Heavy-chain replacements in an antibody Fv designed against a MerR family regulator

The target is a MerR family transcriptional regulator from Chitinophagaceae, possibly a single domain of the full protein. The binder is an antibody Fv, numbered sequentially along each chain. No binding has been measured; all structures and effects described here come from structure prediction.

Target sequence: MENLIAASIFCSQHNIEVSFIHSLQDYGLIETTTTDQGVFVQADQLQELERLMRLHYDLHINLEGVDAVTQLLKRMEKLQEEMMYLKNRLRLYEGAVG

Starting Fv: VH: EVQLVESGGGLVQPGGSLRLSCAASGFTIGFFSIHWVRQAPGKGLEWVGWIDAVGGRTDYADSVKGRFTISADTSKNTAYLQMNSLRAEDTAVYYCARLGGRRGYWGQGTLVTVSS VL: DIQMTQSPSSLSASVGDRVTITCRASQDIDDYLAWYQQKPGKAPKLLIYSADNLQSGVPSRFSGSGSGTDFTLTISSLQPEDFATYYCQQAFGSRTTFGQGTKVEIK

Modelled complex:
Amino acid sequence: MENLIAASIFCSQHNIEVSFIHSLQDYGLIETTTTDQGVFVQADQLQELERLMRLHYDLHINLEGVDAVTQLLKRMEKLQEEMMYLKNRLRLYEGAVG
Amino acid sequence: EVQLVESGGGLVQPGGSLRLSCAASGFTIGFFSIHWVRQAPGKGLEWVGWIDAVGGRTDYADSVKGRFTISADTSKNTAYLQMNSLRAEDTAVYYCARLGGRRGYWGQGTLVTVSS
Amino acid sequence: DIQMTQSPSSLSASVGDRVTITCRASQDIDDYLAWYQQKPGKAPKLLIYSADNLQSGVPSRFSGSGSGTDFTLTISSLQPEDFATYYCQQAFGSRTTFGQGTKVEIK
Repeated sequence: MENLIAASIFCSQHNIEVSFIHSLQDYGLIETTTTDQGVFVQADQLQELERLMRLHYDLHINLEGVDAVTQLLKRMEKLQEEMMYLKNRLRLYEGAVG
Repeated sequence: EVQLVESGGGLVQPGGSLRLSCAASGFTIGFFSIHWVRQAPGKGLEWVGWIDAVGGRTDYADSVKGRFTISADTSKNTAYLQMNSLRAEDTAVYYCARLGGRRGYWGQGTLVTVSS
Repeated sequence: DIQMTQSPSSLSASVGDRVTITCRASQDIDDYLAWYQQKPGKAPKLLIYSADNLQSGVPSRFSGSGSGTDFTLTISSLQPEDFATYYCQQAFGSRTTFGQGTKVEIK
């Protein structure tokens, strides 16, 4: 089931401009769905959208910078996952030896 | 659709002043940085400067620092390049652009000719 | 400022040739490099961002590679519409800079 949230409602709740959502979509940072009833975002994007909002509105980072931070955070997460995978494989190997 | 349209170019005498406009549509300039880049006839691209409306910062190439000023009016979604103390070597097509990241949008350019 | 040096400054090639253009940065810029195409009388057009990512709508014959200080733009099979000047641009520093350009002429 698609769980869509109106961009206007999200923006009203956070006291931000809808143009922010449009700019994120234009830059490729979020995906939106446009209908005859308005612009919507998927509910599973809300946590990411709130992070982007905090970076821009709280830390005063323009959207180019928000994208750079987002890509760095994604790379860090992937490296952390790879480290955990390797640690788990090493433990299995050590267990098999010992 | 993202568009940038420059205007205000023309013929000006050395020592004169000119103000260029960069009208943006399809995006809000207040969320991005806007750059000015110029190209002298038959020459390559030269970065002139930029404005980050979010952080309120500007920076300029050394060749224009002290003579050129970049500003923005977010209510009009427009950036400006104020050029003072113009010299013959400032003759160029002037572009405004949203550079960096995954997108590069350029206007069509406006010609500035500095000649007696 | 970060200096960007392109090579060659011009070249001539036939339709169907593989063309390579190189760009060297005066310091490590990671993958913060873009390639632009500019045809006479037109604004530059973005081809490649972040060193090796093809911009939407750009033909797949264009590709980019490199990181750090050495970067390459490749056109795998040159077409008549590829006659243009190509520029690299570093987006690593706050003060972006361009290479001097490479003019590609079709024989």

The site is largely helical. One stretch of the target contributes S19, F20, S23, D26 and Y27, and another H56, L63, E64, D67 and Q71, with G28 and H60 to N62 in loops. It thus mixes aromatic and aliphatic surface with polar and acidic side chains. The starting Fv meets it through the three heavy-chain CDRs, without light-chain contacts. Each mutant is made from, and compared with, the best design so far, termed the parent.

1. Heavy-chain L99H, in CDR-H3, is predicted to leave the interaction with the target essentially unaffected. Leucine and histidine both only graze target E64, so the added polarity probably has little to act on. Nearby, heavy-chain V54 gains packing against target I61 and the heavy-chain G100 backbone bonds to target Y27, without net benefit. The parent is retained.

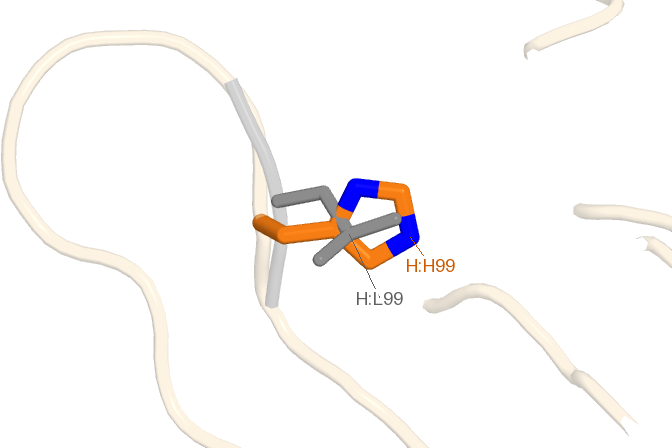
Heavy-chain L99H, with the old side chain in gray and the new in orange; target residues, blue in the close-ups, are too distant to appear here. The close-ups each come from a single predicted structure, whose polar contacts are dashed; the text counts only contacts that most of the models share.

2. The heavy-chain F31Q/F32H/D52T/Y105M mutant loses much of its predicted affinity and cannot be placed reliably on the target. In the parent, heavy-chain F31 lies against target S19, F20, S23, H56 and L63, and heavy-chain F32 against target S23, Y27, L63 and E64. Heavy-chain D52 hydrogen-bonds to target N62, while Y105 of the same chain merely brushes target D26. Losing both CDR-H1 phenyl rings is a plausible cause, but the replacements cannot be separated.

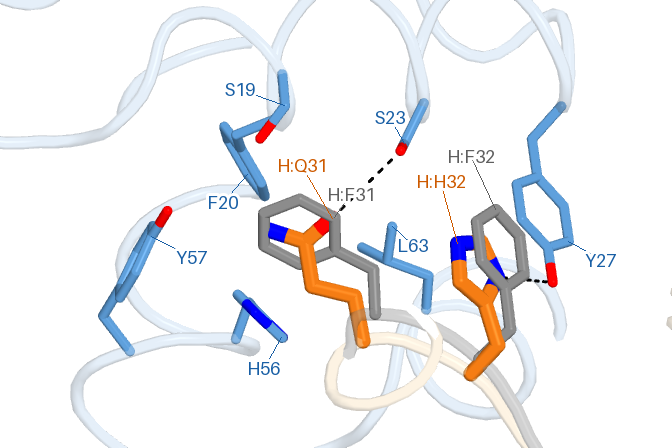
Heavy-chain F31Q/F32H with target S19, F20, S23, Y27, H56 and L63.

3. Relative to the parent, heavy-chain F31Y/F32N/D52K/Y105K makes the Fv a far poorer predicted binder, with no dependable binding mode. Tyrosine keeps a ring at position 31, but asparagine offers little of the nonpolar surface of heavy-chain F32, and lysine reverses the charge facing target N62. Any of these changes may contribute. The starting design remains the parent.

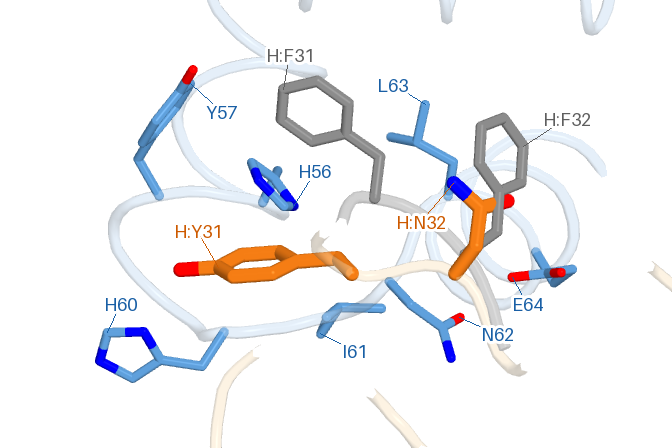
Heavy-chain F31Y/F32N, overlaid on the parent's pose, with target H56, Y57 and H60 to E64.

4. The modelled interaction is about the same with heavy-chain T28V, which is not carried forward. This CDR-H1 replacement exchanges a hydroxyl for a methyl at nearly constant size. Both residues make only glancing contact with target S19 and S23, consistent with a tolerant position at the rim.

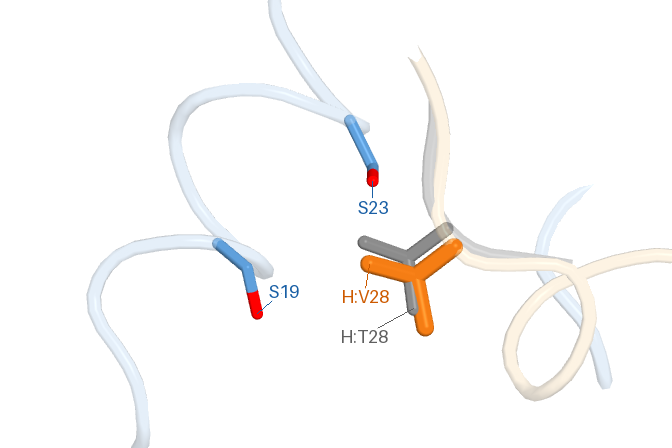
Heavy-chain T28V with target S19 and S23.

5. The heavy-chain V54N mutant roughly keeps its predicted affinity. Valine in CDR-H2 rests on target H56, H60 and N62, whereas asparagine makes no persistent contact. That this packing can be given up suggests it contributes little in this parent, which is retained.

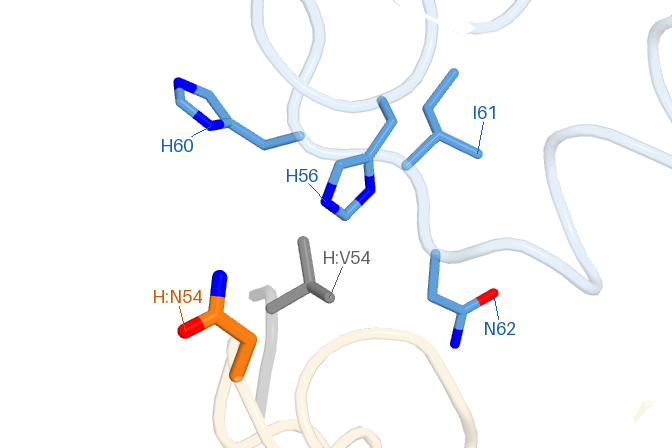
Heavy-chain V54N with target H56, H60, I61 and N62.

6. Heavy-chain F31H makes the Fv a better predicted binder and becomes the parent. Histidine no longer packs on target H56, but keeps the packing on target S19, F20, S23 and L63 and the main-chain hydrogen bond to L63. It also adds a hydrogen bond to target S23. A flat ring with polar atoms appears to suit this serine-lined surface better than a purely hydrocarbon one.

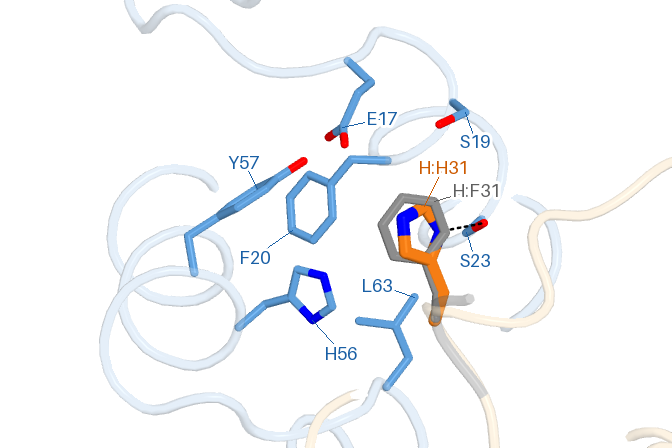
Heavy-chain F31H with target S19, F20, S23, H56 and L63.

7. With heavy-chain H31T, the computed interaction is little changed. Threonine gives up the contacts with target S19, F20 and S23, packs on target H56 and L63, and preserves the main-chain bond to L63. Heavy-chain R103 gains a salt bridge to target D26, perhaps compensating, while heavy-chain V54 loses its packing on target N62. The bond to target S23 is evidently dispensable here. The parent keeps histidine.

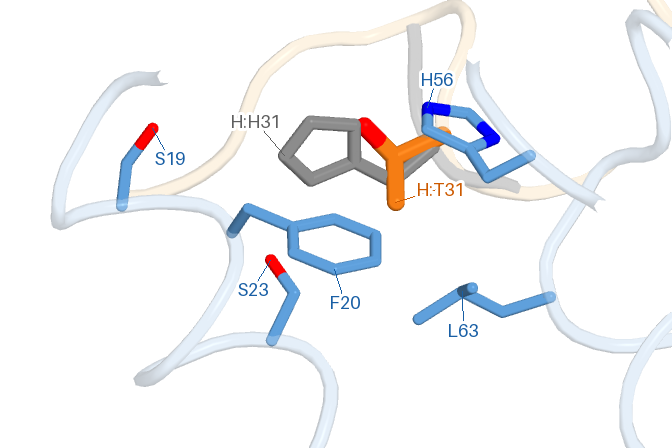
Heavy-chain H31T with target S19, F20, S23, H56 and L63.

8. The heavy-chain F32L mutant loses predicted affinity and is dropped. Phenylalanine fits against target S23, Y27, L63 and E64, whereas leucine only skims target Y27, N62, L63 and E64. The neighbours adjust: heavy-chain H31 leaves target S23 and bonds to target S19 and the F20 backbone, heavy-chain T28 packs on target S19, and heavy-chain V54 loses target H56. Hydrophobicity alone seems insufficient at position 32, where the broad ring probably fills the space better.

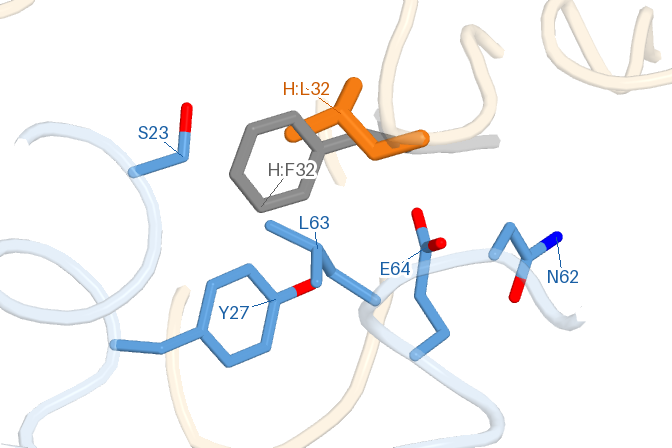
Heavy-chain F32L with target S23, Y27, N62, L63 and E64.

9. Heavy-chain T28I/H31A/R98Q/R102N yields a far poorer predicted binder, whose position on the target is uncertain. Position 28 is peripheral, but alanine removes the ring that lies on target S19, F20, S23 and L63. The CDR-H3 replacements remove the charges that pair heavy-chain R98 with target D26 and heavy-chain R102 with target D67. Packing and electrostatics probably both suffer, in unknown proportion. The parent is unchanged.

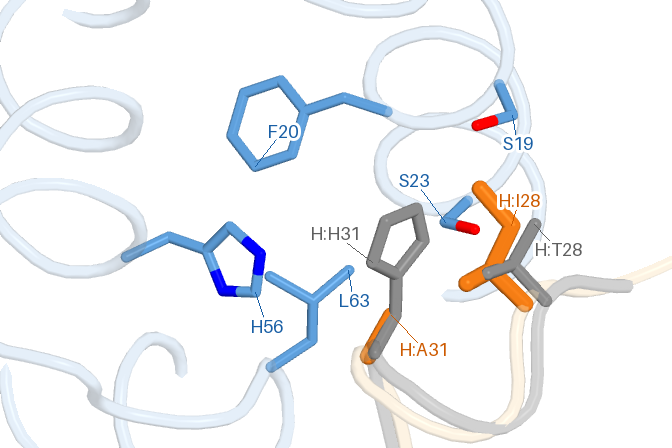
Heavy-chain T28I/H31A, overlaid on the parent's pose, with target S19, F20, S23, H56 and L63.

10. The predicted interaction suffers severely with heavy-chain F32R, which is discarded. This single replacement is enough to leave the Fv without a well-defined placement. Although acidic target residues lie nearby, a flexible, charged side chain presumably cannot reproduce the fit of the phenyl ring against target Y27 and L63. Together with leucine, this points to a need for both shape and nonpolar character.

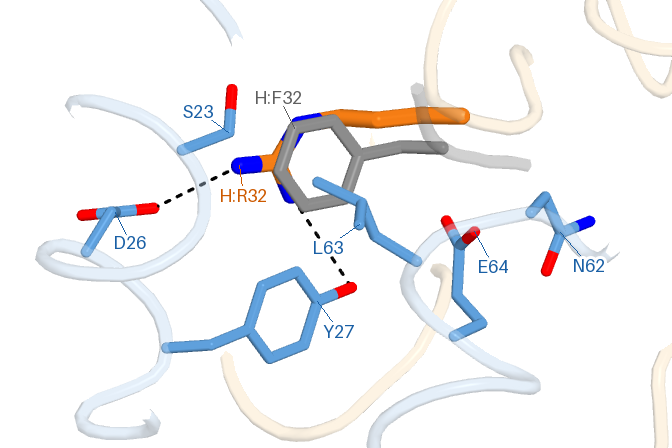
Heavy-chain F32R with target S23, D26, Y27, N62, L63 and E64.

11. The heavy-chain T28I/F32Y/D52K/R98K mutant shows a large loss of predicted affinity, and no trustworthy complex emerges. Tyrosine adds a hydroxyl to the closely packed ring at position 32, and lysine replaces the aspartate that bonds to target N62. Lysine at position 98 keeps the charge facing target D26 but alters its reach and geometry. The result does not show whether the conservative replacements would be tolerated alone. The parent stands.

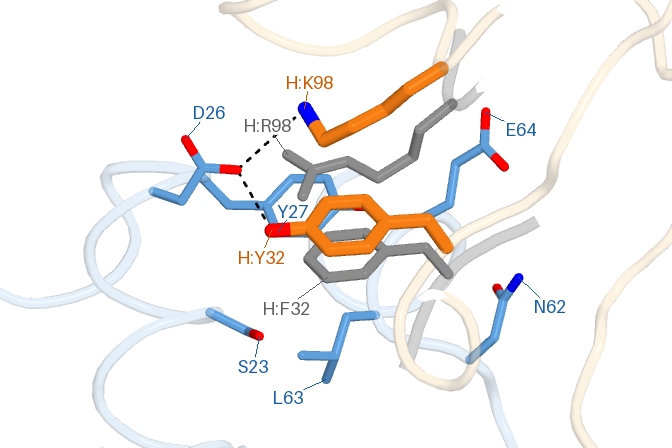
Heavy-chain F32Y/R98K with target S23, D26, Y27, N62, L63 and E64.

12. Relative to the parent, heavy-chain G30E/V54I/G101L/R102E is expected to bind far more weakly and is not kept. Glutamate at position 30, like glycine, scarcely reaches target H56, and isoleucine at 54 keeps the contacts of valine. Heavy-chain L101 adds a backbone bond to target Y27 and packing on target E64 and A68. However, heavy-chain R102, which bonded to the target G28 backbone and paired with target D67, becomes a carboxylate close to that aspartate. Heavy-chain R103 also loses its bond to the target D26 backbone. Charge repulsion is the likeliest explanation, though it is not tested alone.

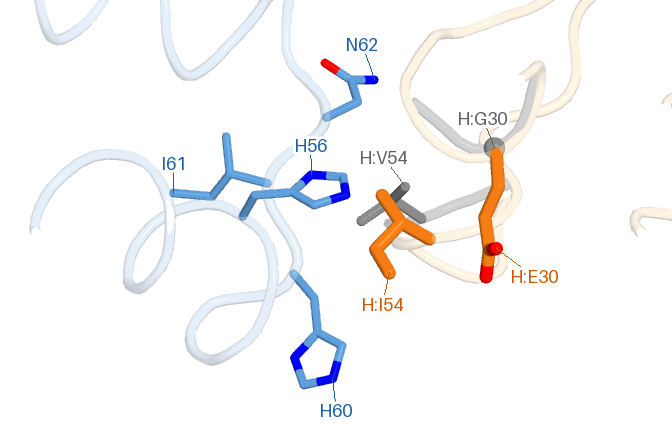
Heavy-chain G30E/V54I with target H56, H60, I61 and N62.

13. The modelled interaction benefits from heavy-chain S33H, which is carried forward alongside F31H. Serine in the parent hydrogen-bonds to target N62 and, through the backbone, to target E64. Histidine keeps these bonds, and its larger side chain also packs on and bonds to E64, which probably accounts for the gain. Heavy-chain T28 acquires a bond to target S19, and heavy-chain R103 exchanges its bond to the target D26 backbone for a salt bridge with that residue.

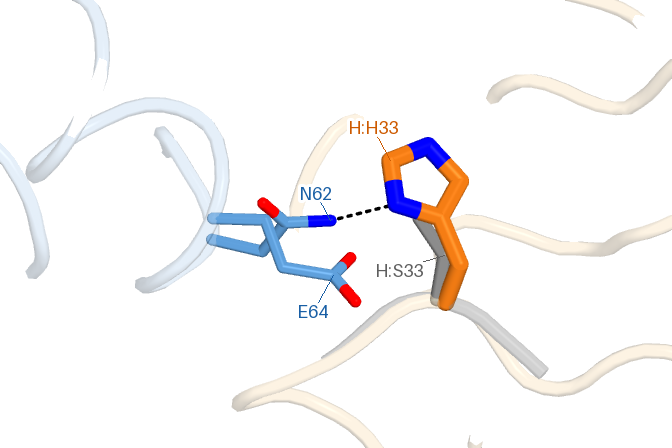
Heavy-chain S33H with target N62 and E64.

14. The heavy-chain T28S/G30I/V54I/G101R mutant gains predicted affinity and becomes the parent. Heavy-chain I30 packs on target H56, which glycine hardly reached. Heavy-chain R101 forms a salt bridge with target D67 and a backbone bond to target Y27. Heavy-chain I54 keeps the contacts of valine, while heavy-chain S28 loses the bond to target S19. Elsewhere, heavy-chain R102 packs on target Y27 and bonds to its backbone, and heavy-chain R103 regains the target D26 backbone. Packing is lost between heavy-chain H31 and target F20, and between heavy-chain D52 and target N62. The added nonpolar contact and complementary charge are both plausible contributors, but neither is isolated.

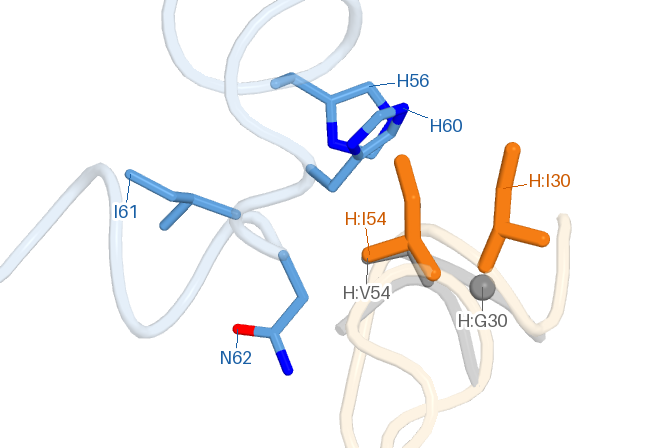
Heavy-chain G30I/V54I with target H56, H60, I61 and N62.

15. Heavy-chain D52S makes the Fv a poorer predicted binder and is not adopted. Serine still hydrogen-bonds to target N62, so the local contacts do not explain the loss. Heavy-chain H31 trades its bond to target S23 for bonds to target S19 and H56 and packing on target F20, which may mean that aspartate helps to position the neighbouring loop.

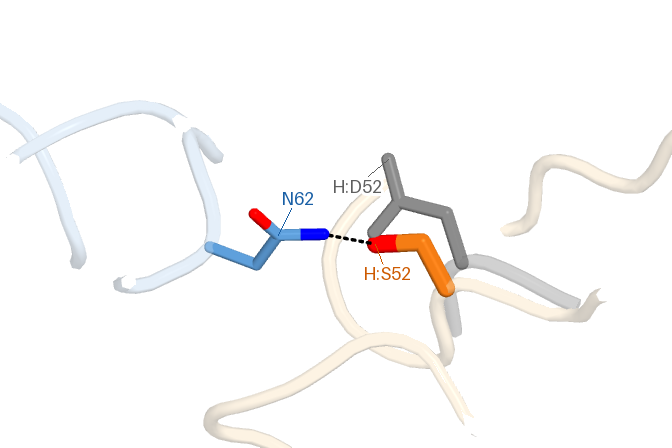
Heavy-chain D52S with target N62.

16. The computed interaction suffers greatly with heavy-chain H31V, and the parent is retained. Valine keeps the packing and main-chain bond with target L63 but loses target S19 and S23. Heavy-chain F32 also ceases to pack on target E64, and a new bond from heavy-chain R102 to the target G28 backbone does not compensate. Similarly sized threonine was tolerated, which suggests that polarity matters here, although that comparison involved an earlier parent.

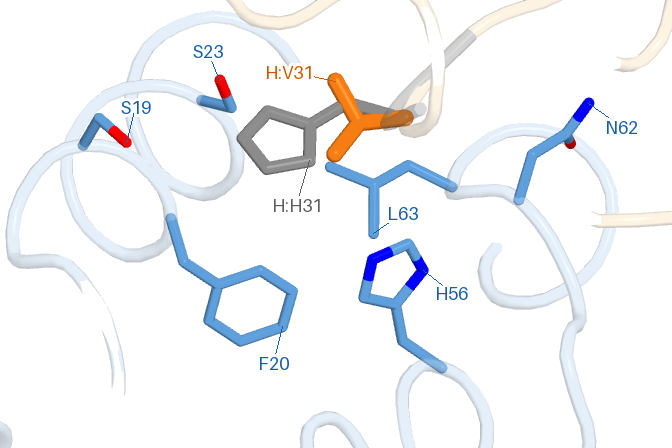
Heavy-chain H31V with target S19, F20, S23, H56, N62 and L63.

The best design overall is mutant 14, which differs from the start by heavy-chain T28S/G30I/F31H/S33H/V54I/G101R. It is predicted to bind far better than the starting Fv, and its interface is modelled with confidence.

Final Fv: VH: EVQLVESGGGLVQPGGSLRLSCAASGFSIIHFHIHWVRQAPGKGLEWVGWIDAIGGRTDYADSVKGRFTISADTSKNTAYLQMNSLRAEDTAVYYCARLGRRRGYWGQGTLVTVSS VL: DIQMTQSPSSLSASVGDRVTITCRASQDIDDYLAWYQQKPGKAPKLLIYSADNLQSGVPSRFSGSGSGTDFTLTISSLQPEDFATYYCQQAFGSRTTFGQGTKVEIK

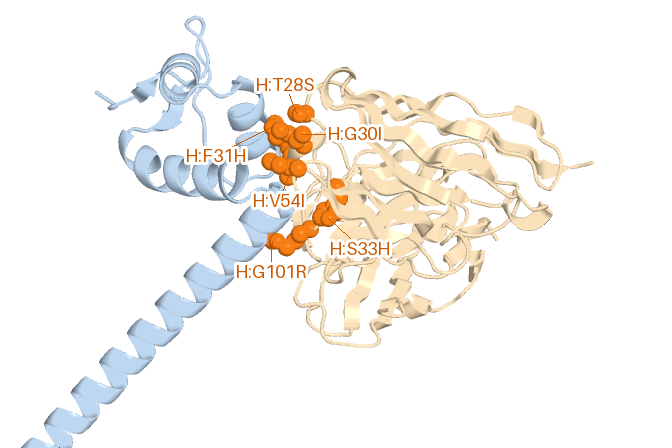
The final complex, with the target in pale blue, the Fv in pale orange and side chains that differ from the start as orange spheres.

The predictions favor an interface centred on heavy-chain positions 31 to 33. Position 32 prefers phenylalanine against target Y27 and L63. Position 31 favors a polar side chain that can also pack, either histidine or, in an earlier parent, threonine, with its backbone bonded to target L63. Histidine at position 33 engages target N62 and E64, and aspartate is preferred to serine at position 52, beside target N62.

Around this centre, the predictions favor a basic CDR-H3 facing the acidic part of the site. In the final model, heavy-chain R98 pairs with target D26 and heavy-chain R101 with target D67, while heavy-chain R102, R103 and Y105 bond to target Y27 or D26. Isoleucines at heavy-chain positions 30 and 54 cover target H56. Support for these CDR-H3 residues and isoleucines comes only from combined replacements and modelled contacts. Heavy-chain positions 28, 54 and 99 tolerate the single replacements tried. The changes to avoid are leucine or arginine at heavy-chain position 32, valine at 31, serine at 52 and, probably, any negative charge next to target D67.